# Side-chain edits in a minibinder against sorbitol dehydrogenase

The target was a chordate sorbitol dehydrogenase, the enzyme that oxidizes sorbitol to fructose, and the sequence used may cover only one domain. The site comprised several helices, an exposed strand and neighboring loops.

Target sequence: MCSRLPDHVSYEEGALLEPLSVGVHACRRSGVTVGSKVLICGAGPIGLVCLQVAKAMGAEQVVITDIDAKRLEFARQMGADVTVHVTSRDGREVADQVVQVLGCNPDVTIECSGAETSIHAGIYATEPGGVLMIVGLGRPMATIPLLDAALKEVDIRGNLRYANDYPTALAMIASGQVNVKPLVSHRYSLEQTLEAFEFAKKGEGIKVMIHCDKTKA

Starting binder: PSPEEIAEEYARRIREYFKRRGAKSIPPMFFEEDGSVTAVIYIRFKDGTRVMIFVYVNKYGEVYIVMMIFH

Predicted starting complex, target first:
């Protein structure tokens, strides 16, 4: 049974959990599973979490897009199978590039950037019958190639955001859906927190540790 | 020091800690927003264990760390 926000978890600590909870939720709700071919749009914090979670859920290939080459290099070193540096504002061109480098259409697209071009690319790139997951916070209204999505039977799914519902975010982490076990610590030095890592490293699942250090250099 | 300088120093200390334990890391990625800085650090152990670490430094210089461990 999920409890209310624990007394020792501040709003800042809960907000730090948001990228993790959102990424886990998006991967689960979009249907990522063993063998999935996944497109992630945007290599920001949420996109990087989605990359790790999708791989943990058994995705066969993950391609990630971004306009920032440094973010893509980081994502590649984190295990992205393919990266695509977006230089075009034409979503069809971006989608064609994704399909070319991936060698197939993704089953699932997780749009983390909020960019209209990336939403377009997701609609065009996603396999007929696949899923486009909207995670990024873009403009409230967007012009999209709706008929293309309809004729491909691409499901466009929304993602509930938990920014102001920390008990729900913490419950998602603790539910074990991705075997996440949050570990919260306060007033430990960095060294003490890292030493505690050895104990948290054992066992199965994704482990989460939170540390607060108010030392100002 | 600025939130950016604090985040850089924490990232350096974290990478050194794991390096002494036989792990490898890649240069961290930094994200800035509203005076705060988040460093993302990725650590890989020889046994395949991977650690993704977020170091968040708010505009007041307070540091928060989340570690995600994948096997």
């Amino acid at each position: 049974m999920c409890s209310r926000l624990p007394d020792h978890v501040s709003y800042e600590e809960g907000a730090l959990l948001e990228p993790l909870s959102v990424g886990v939720h998006a991967c689960r709700r979009s249907g990522v599973t063993v063998g999935s071919k996944v497109l992630i749009c945007g290599a920001g914090p949420i996109g990087l979490v989605c990359l790790q979670v999708a791989k943990a859920m058994g995705a066969e290939q993950v391609v990630i897009t971004d306009i920032d080459a440094k973010r893509l290099e980081f994502a590649r070193q984190m295990g992205a199978d393919v990266t695509v540096h977006v230089t075009s504002r034409d979503g069809r061109e971006v989608a064609d590039q994704v399909v070319q480098v991936l060698g197939c259409n993704p089953d699932v697209t997780i749009e983390c950037s909020g960019a209209e071009t990336s939403i377009h690319a997701g609609i065009y790139a996603t396999e007929p019958g696949g899923v486009l997951m909207i995670v990024g916070l873009g403009r409230p209204m967007a012009t999209i190639p709706l008929l293309d999505a309809a004729l491909k039977e691409v499901d466009i799914r929304g993602n509930l955001r938990y920014a102001n519902d920390y008990p729900t975010a913490l419950a998602m982490i603790a539910s074990g859906q991705v075997n996440v076990k949050p570990l919260v610590s306060h007033r430990y030095s960095l060294e003490q927190t890292l030493e505690a890592f050895e104990f948290a490293k054992k066992g199965e699942g994704i482990k989460v540790m939170i540390h607060c250090d108010k030392t100002k250099a | 020091p600025s939130p950016e300088e604090i985040a850089e120093e924490y990232a350096r200390r974290i990478r050194e800690y794991f390096k002494r334990r036989g792990a490898k890391s890649i240069p961290p990625m930094f994200f800035e927003e509203d005076g705060s800085v988040t460093a993302v650090i990725y650590i890989r152990f020889k046994d395949g264990t991977r650690v993704m670490i977020f170091v968040y430094v708010n505009k007041y210089g307070e540091v928060y760390i989340v570690m995600m461990i994948f096997h």

The 71-residue binder presented a helix and four strands, with its fourth strand hydrogen-bonded along the target's strand at K207, M209, H211 and D213. Each variant was made by editing the best binder so far, the incumbent, and was compared with it. All structures and outcomes here were computed, and none was tested experimentally.

1. The first edit was P to E at position 27, in a binder loop. Predicted affinity increased, and the variant became the incumbent. Proline had only grazed target F74 and Q77, and glutamate grazed F74 alone, so these contacts did not explain the gain. Removing proline's backbone restraint may have let the loop settle differently.

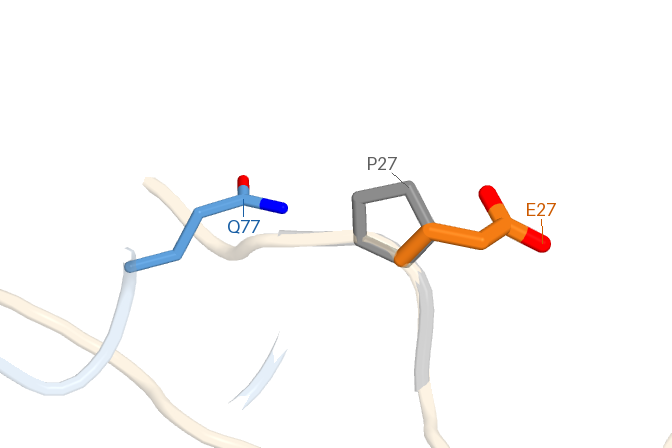
P to E at binder position 27 near target Q77, with the old side chain gray, the new one orange and target residues blue. Throughout, dashed lines are the polar contacts of just the one model drawn; some don't hold up in repeat predictions, and the text doesn't count them.

2. In the binder's second strand, V was changed to T at position 40. The modelled interaction got much weaker, and the edit was dropped. Valine had rested on target L48 and F74, whereas threonine kept only F74. The two side chains have nearly the same shape, so the likely cost was placing a hydroxyl group against a hydrophobic surface.

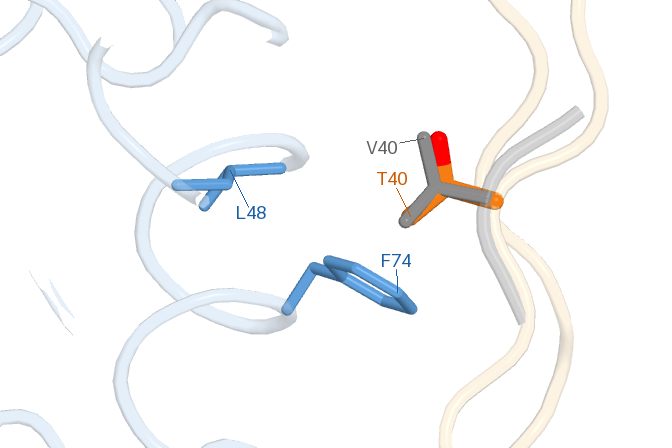
V to T at binder position 40, with target L48 and F74.

3. Changing F to L at position 31, in the first strand, was predicted to weaken binding, so phenylalanine stayed. Its ring had spread across target G44, P45, L48 and R71, while leucine reached only P45. Leucine is also hydrophobic, but apparently could not cover this patch as a broad, flat ring did.

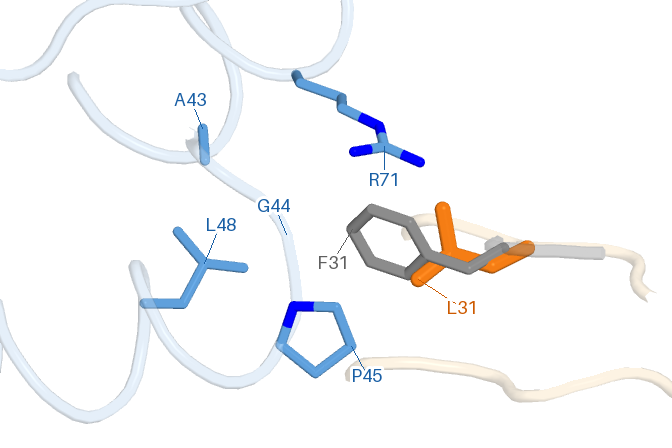
F to L at binder position 31, with target G44, P45, L48 and R71.

4. The edit Y to F at position 17, in the binder's helix, left predicted affinity about the same and was not kept. Tyrosine had lain against target L194 and E195 and hydrogen-bonded to their backbone. Phenylalanine preserved the packing without those bonds, suggesting that the hydroxyl added little.

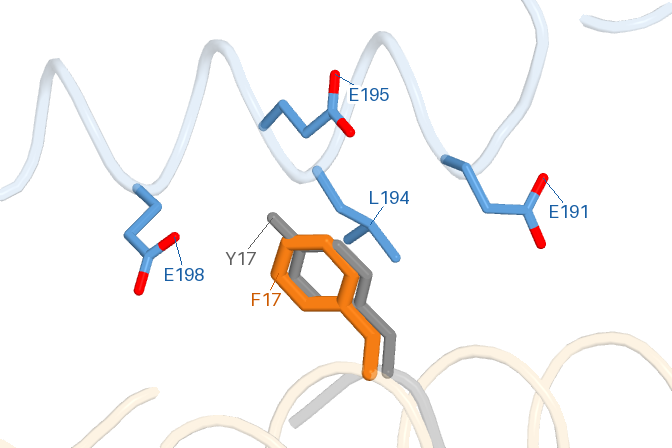
Y to F at binder position 17, with target L194 and E195.

5. With M changed to I at position 29, in the first strand, the calculation showed no clear preference, and the incumbent stood. Methionine had touched target K70, R71 and F74. The shorter, branched isoleucine lost K70 but retained the others, which seemed to be enough.

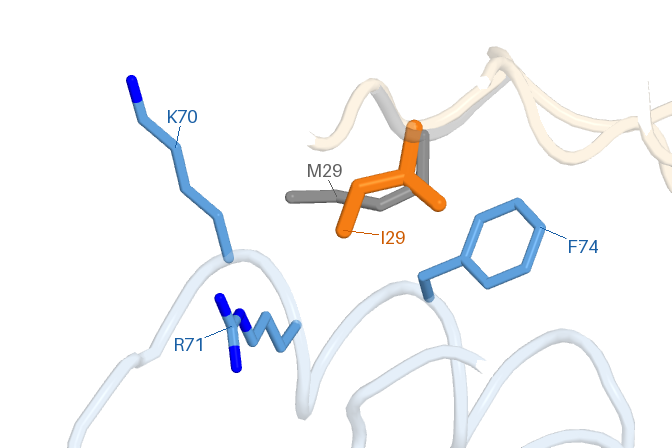
M to I at binder position 29, with target K70, R71 and F74.

6. The change of F to N at position 54, in the third strand, was strongly disfavored by the calculation and discarded. Phenylalanine had nestled against target P19, P45 and V49, but asparagine made no lasting contact. A small polar amide probably left this nonpolar patch unfilled.

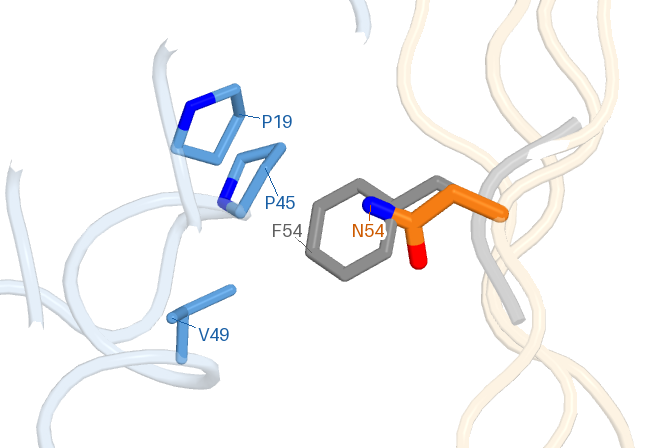
F to N at binder position 54, with target P19, P45 and V49.

7. In the fourth strand, V was changed to L at position 66. The modelled interaction got stronger, and this variant replaced the incumbent. Valine had contacted only target L16, whereas leucine also reached L20, V208 and I210. Its extra length plausibly filled hydrophobic space between the target's helix and strand.

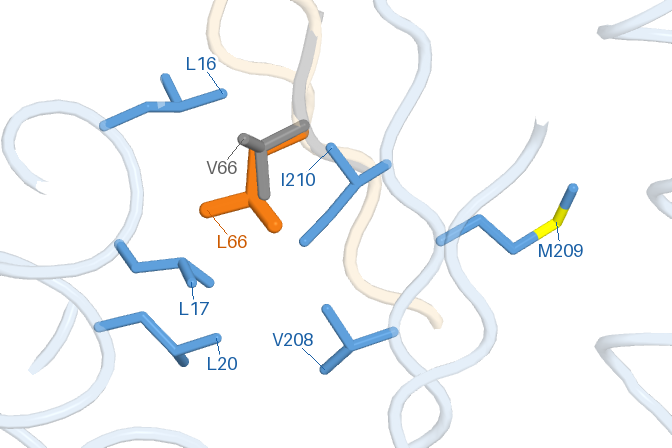
V to L at binder position 66, with target L16, L20, V208 and I210.

8. Changing R to Y at position 50, in the third strand, made the binder far less likely to bind, by the model, so arginine remained. Arginine had merely brushed target Q52, and tyrosine formed a hydrogen bond to it. Elsewhere, binder Y17 lost its backbone bond to target L194, but losing that bond had been harmless in variant 4. The contacts therefore left the decline unexplained.

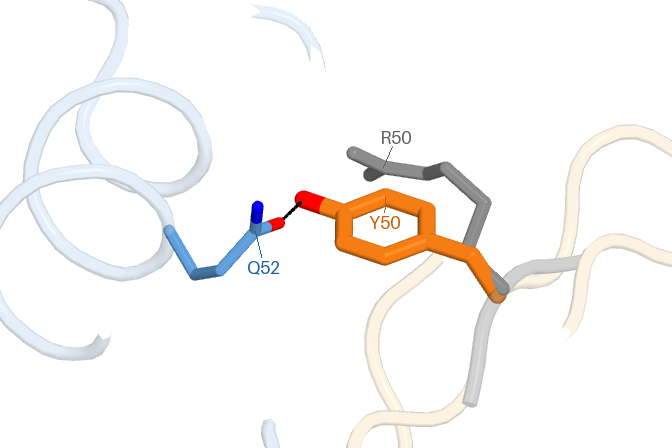
R to Y at binder position 50, with target Q52.

9. The edit M to Y at position 68, in the fourth strand, decreased predicted affinity and was set aside. Both side chains touched target L20, but binder F54 lost contact with target P19, and binder H71 no longer rested on target K201. The rigid ring may have been too bulky for a space that accommodated flexible methionine.

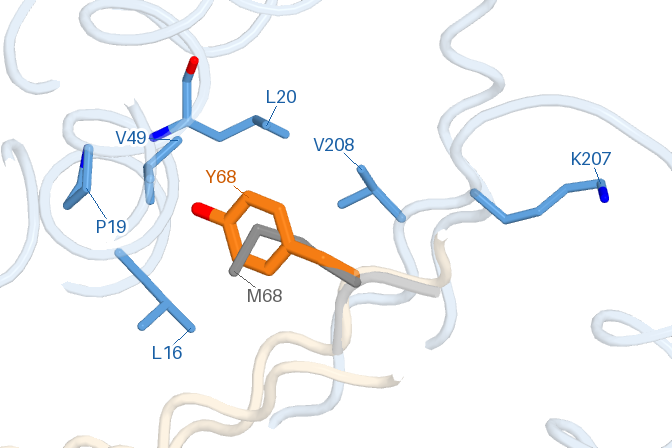
M to Y at binder position 68, with target L16, P19, L20 and V49.

10. This variant combined F to L at position 45, Y to F at position 56, L to K at position 66 and M to A at position 68. Predicted affinity barely moved, and none was retained. Binder L45 lost the contact with target F197, F56 touched target L16 instead of E12, and A68 still met target L20. Binder K66 kept leucine's contacts, probably through its long hydrocarbon stem, while also touching target L17 and hydrogen-bonding to the backbone of L16 and L17. Gains and losses may have cancelled, but could not be separated.

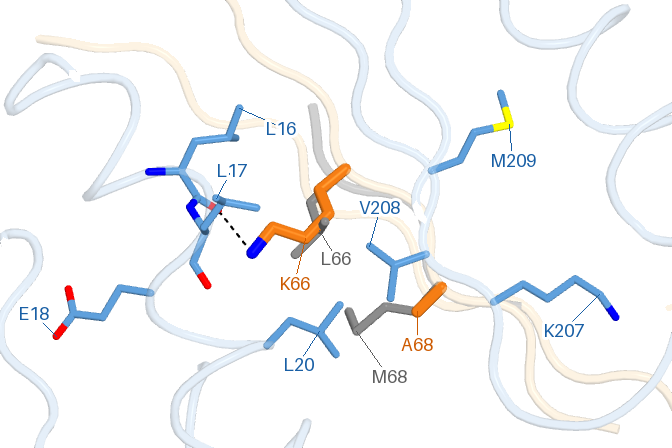
L to K at binder position 66 and M to A at position 68, with target L16, L17, L20 and V208.

11. Changing F to A at position 18, in the helix, left the modelled interaction essentially as strong, and the incumbent was unchanged. Phenylalanine had leaned on target L194 and F197, and alanine held neither. Binder M67 gained contact with L194, perhaps compensating in part. Even a large hydrophobic contact could thus be dispensable.

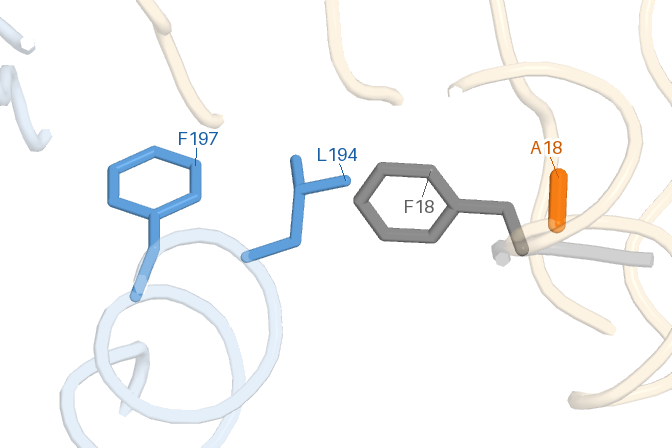
F to A at binder position 18, with target L194 and F197.

12. The next edits were V to W at position 51, Y to K at position 56, I to S at position 65 and I to E at position 69. Together they were predicted to weaken binding severely and were abandoned. The model could not place this binder reliably, so its contacts were unknown. Previously, binder V51 and I69 had both met target F197, Y56 had touched target E12, and I65 had lain against target H211. Crowding by tryptophan or burial of glutamate could have contributed, but no edit could be singled out.

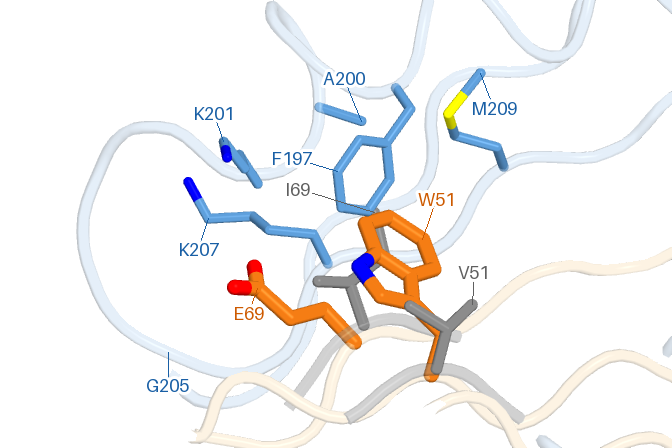
I to E at binder position 69 and V to W at position 51, laid onto the incumbent's pose beside target F197, A200, K201 and K207.

13. Y to F at position 17 was tried again, now with leucine at position 66. Predicted affinity held about level, and tyrosine stayed. As in variant 4, the ring remained against target L194 and E195 while the hydrogen bonds to their backbone disappeared, supporting the inference that packing mattered more here.

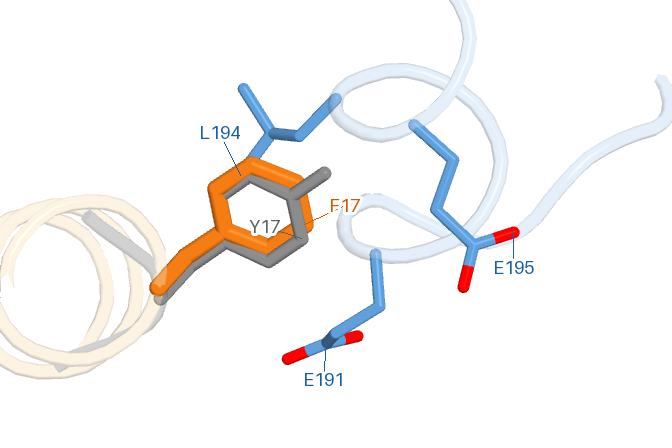
Y to F at binder position 17, with target E191, L194 and E195.

14. The edit F to I at position 70, at the end of the fourth strand, was neither favored nor disfavored by the calculation and was not adopted. Phenylalanine had touched target Q52 and I206, while isoleucine kept only Q52. An aromatic ring appeared unnecessary here.

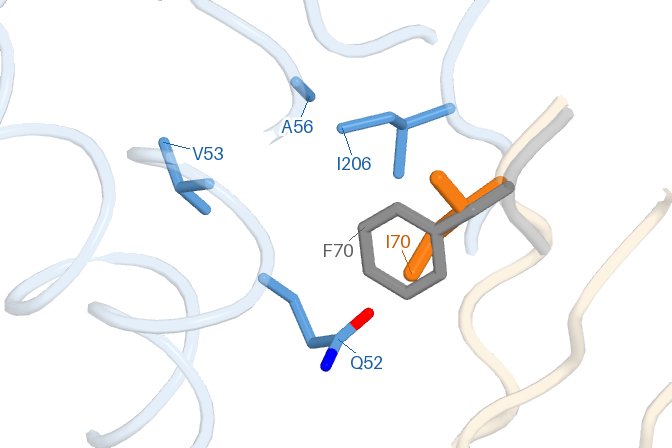
F to I at binder position 70, with target Q52 and I206.

15. This variant joined Y to W at position 17, I to P at position 26, I to V at position 41 and H to E at position 71. Predicted affinity increased, and all four edits passed into the new incumbent. Binder W17 gave up tyrosine's hydrogen bonds but extended its packing from target L194 and E195 to F197. Binder P26 kept the loop's contacts with target F74 and Q77, and position 41 had no steady contact before or after. Binder E71 only skimmed target K201 and G205, losing histidine's packing and backbone bond at K201. The larger ring at position 17 was a plausible contributor, but was never tested alone.

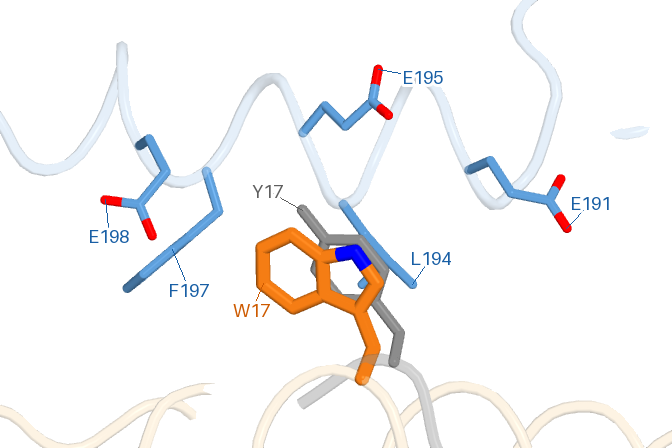
Y to W at binder position 17, with target L194, E195 and F197.

16. The edits R to W at position 44, V to G at position 51, E to D at position 62 and I to L at position 69 were made together. The modelled interaction weakened sharply, and the incumbent was kept. Binder W44 settled against target Q77, which arginine had only brushed. Binder D62 exchanged an approach to the like-charged target E12 for contacts with K214 and T215, and L69 kept isoleucine's contacts while adding target K201. However, binder G51 and W17 both lost contact with target F197. Glycine removes a side chain and tends to destabilize strands, making it a suspect, although its effect was not isolated.

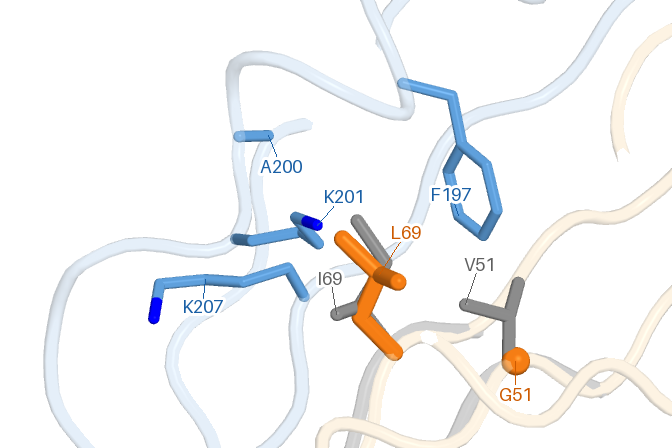
I to L at binder position 69 and V to G at position 51, with target F197, A200, K201 and K207.

The best design was variant 15, which also carried E27 and L66 from variants 1 and 7. Its interface was modelled with confidence, and its predicted affinity was far higher than that of the starting binder.

Final binder: PSPEEIAEEYARRIREWFKRRGAKSPEPMFFEEDGSVTAVVYIRFKDGTRVMIFVYVNKYGEVYILMMIFE

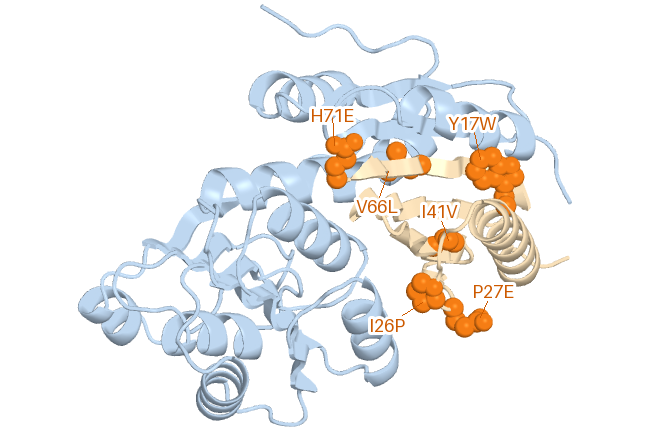
The final complex, with the target pale blue, the binder pale orange and side chains that differ from the start as orange spheres.

For this target, the predictions favor strand pairing through binder positions 63, 65, 67 and 69, flanked by well-fitted hydrophobic side chains. The clearest preferences are phenylalanine at binder position 31 over target G44, P45, L48 and R71, phenylalanine at 54 against target P19 and V49, and nonpolar valine at 40 beside target F74. Position 66 benefits from a side chain longer than valine, such as leucine, reaching between target L16 and I210. Position 17 accepts an aromatic ring on target L194 without needing a hydroxyl, and glutamate is preferred to proline at 27. Modest hydrophobic residues at 51 and 69, facing target F197, are prudent to retain, although that evidence comes only from combined edits. Positions 18, 29 and 70 tolerated the replacements tried. The calculations argue against polar substitutions at 40 and 54, a smaller side chain at 31, and tyrosine at 50 or 68.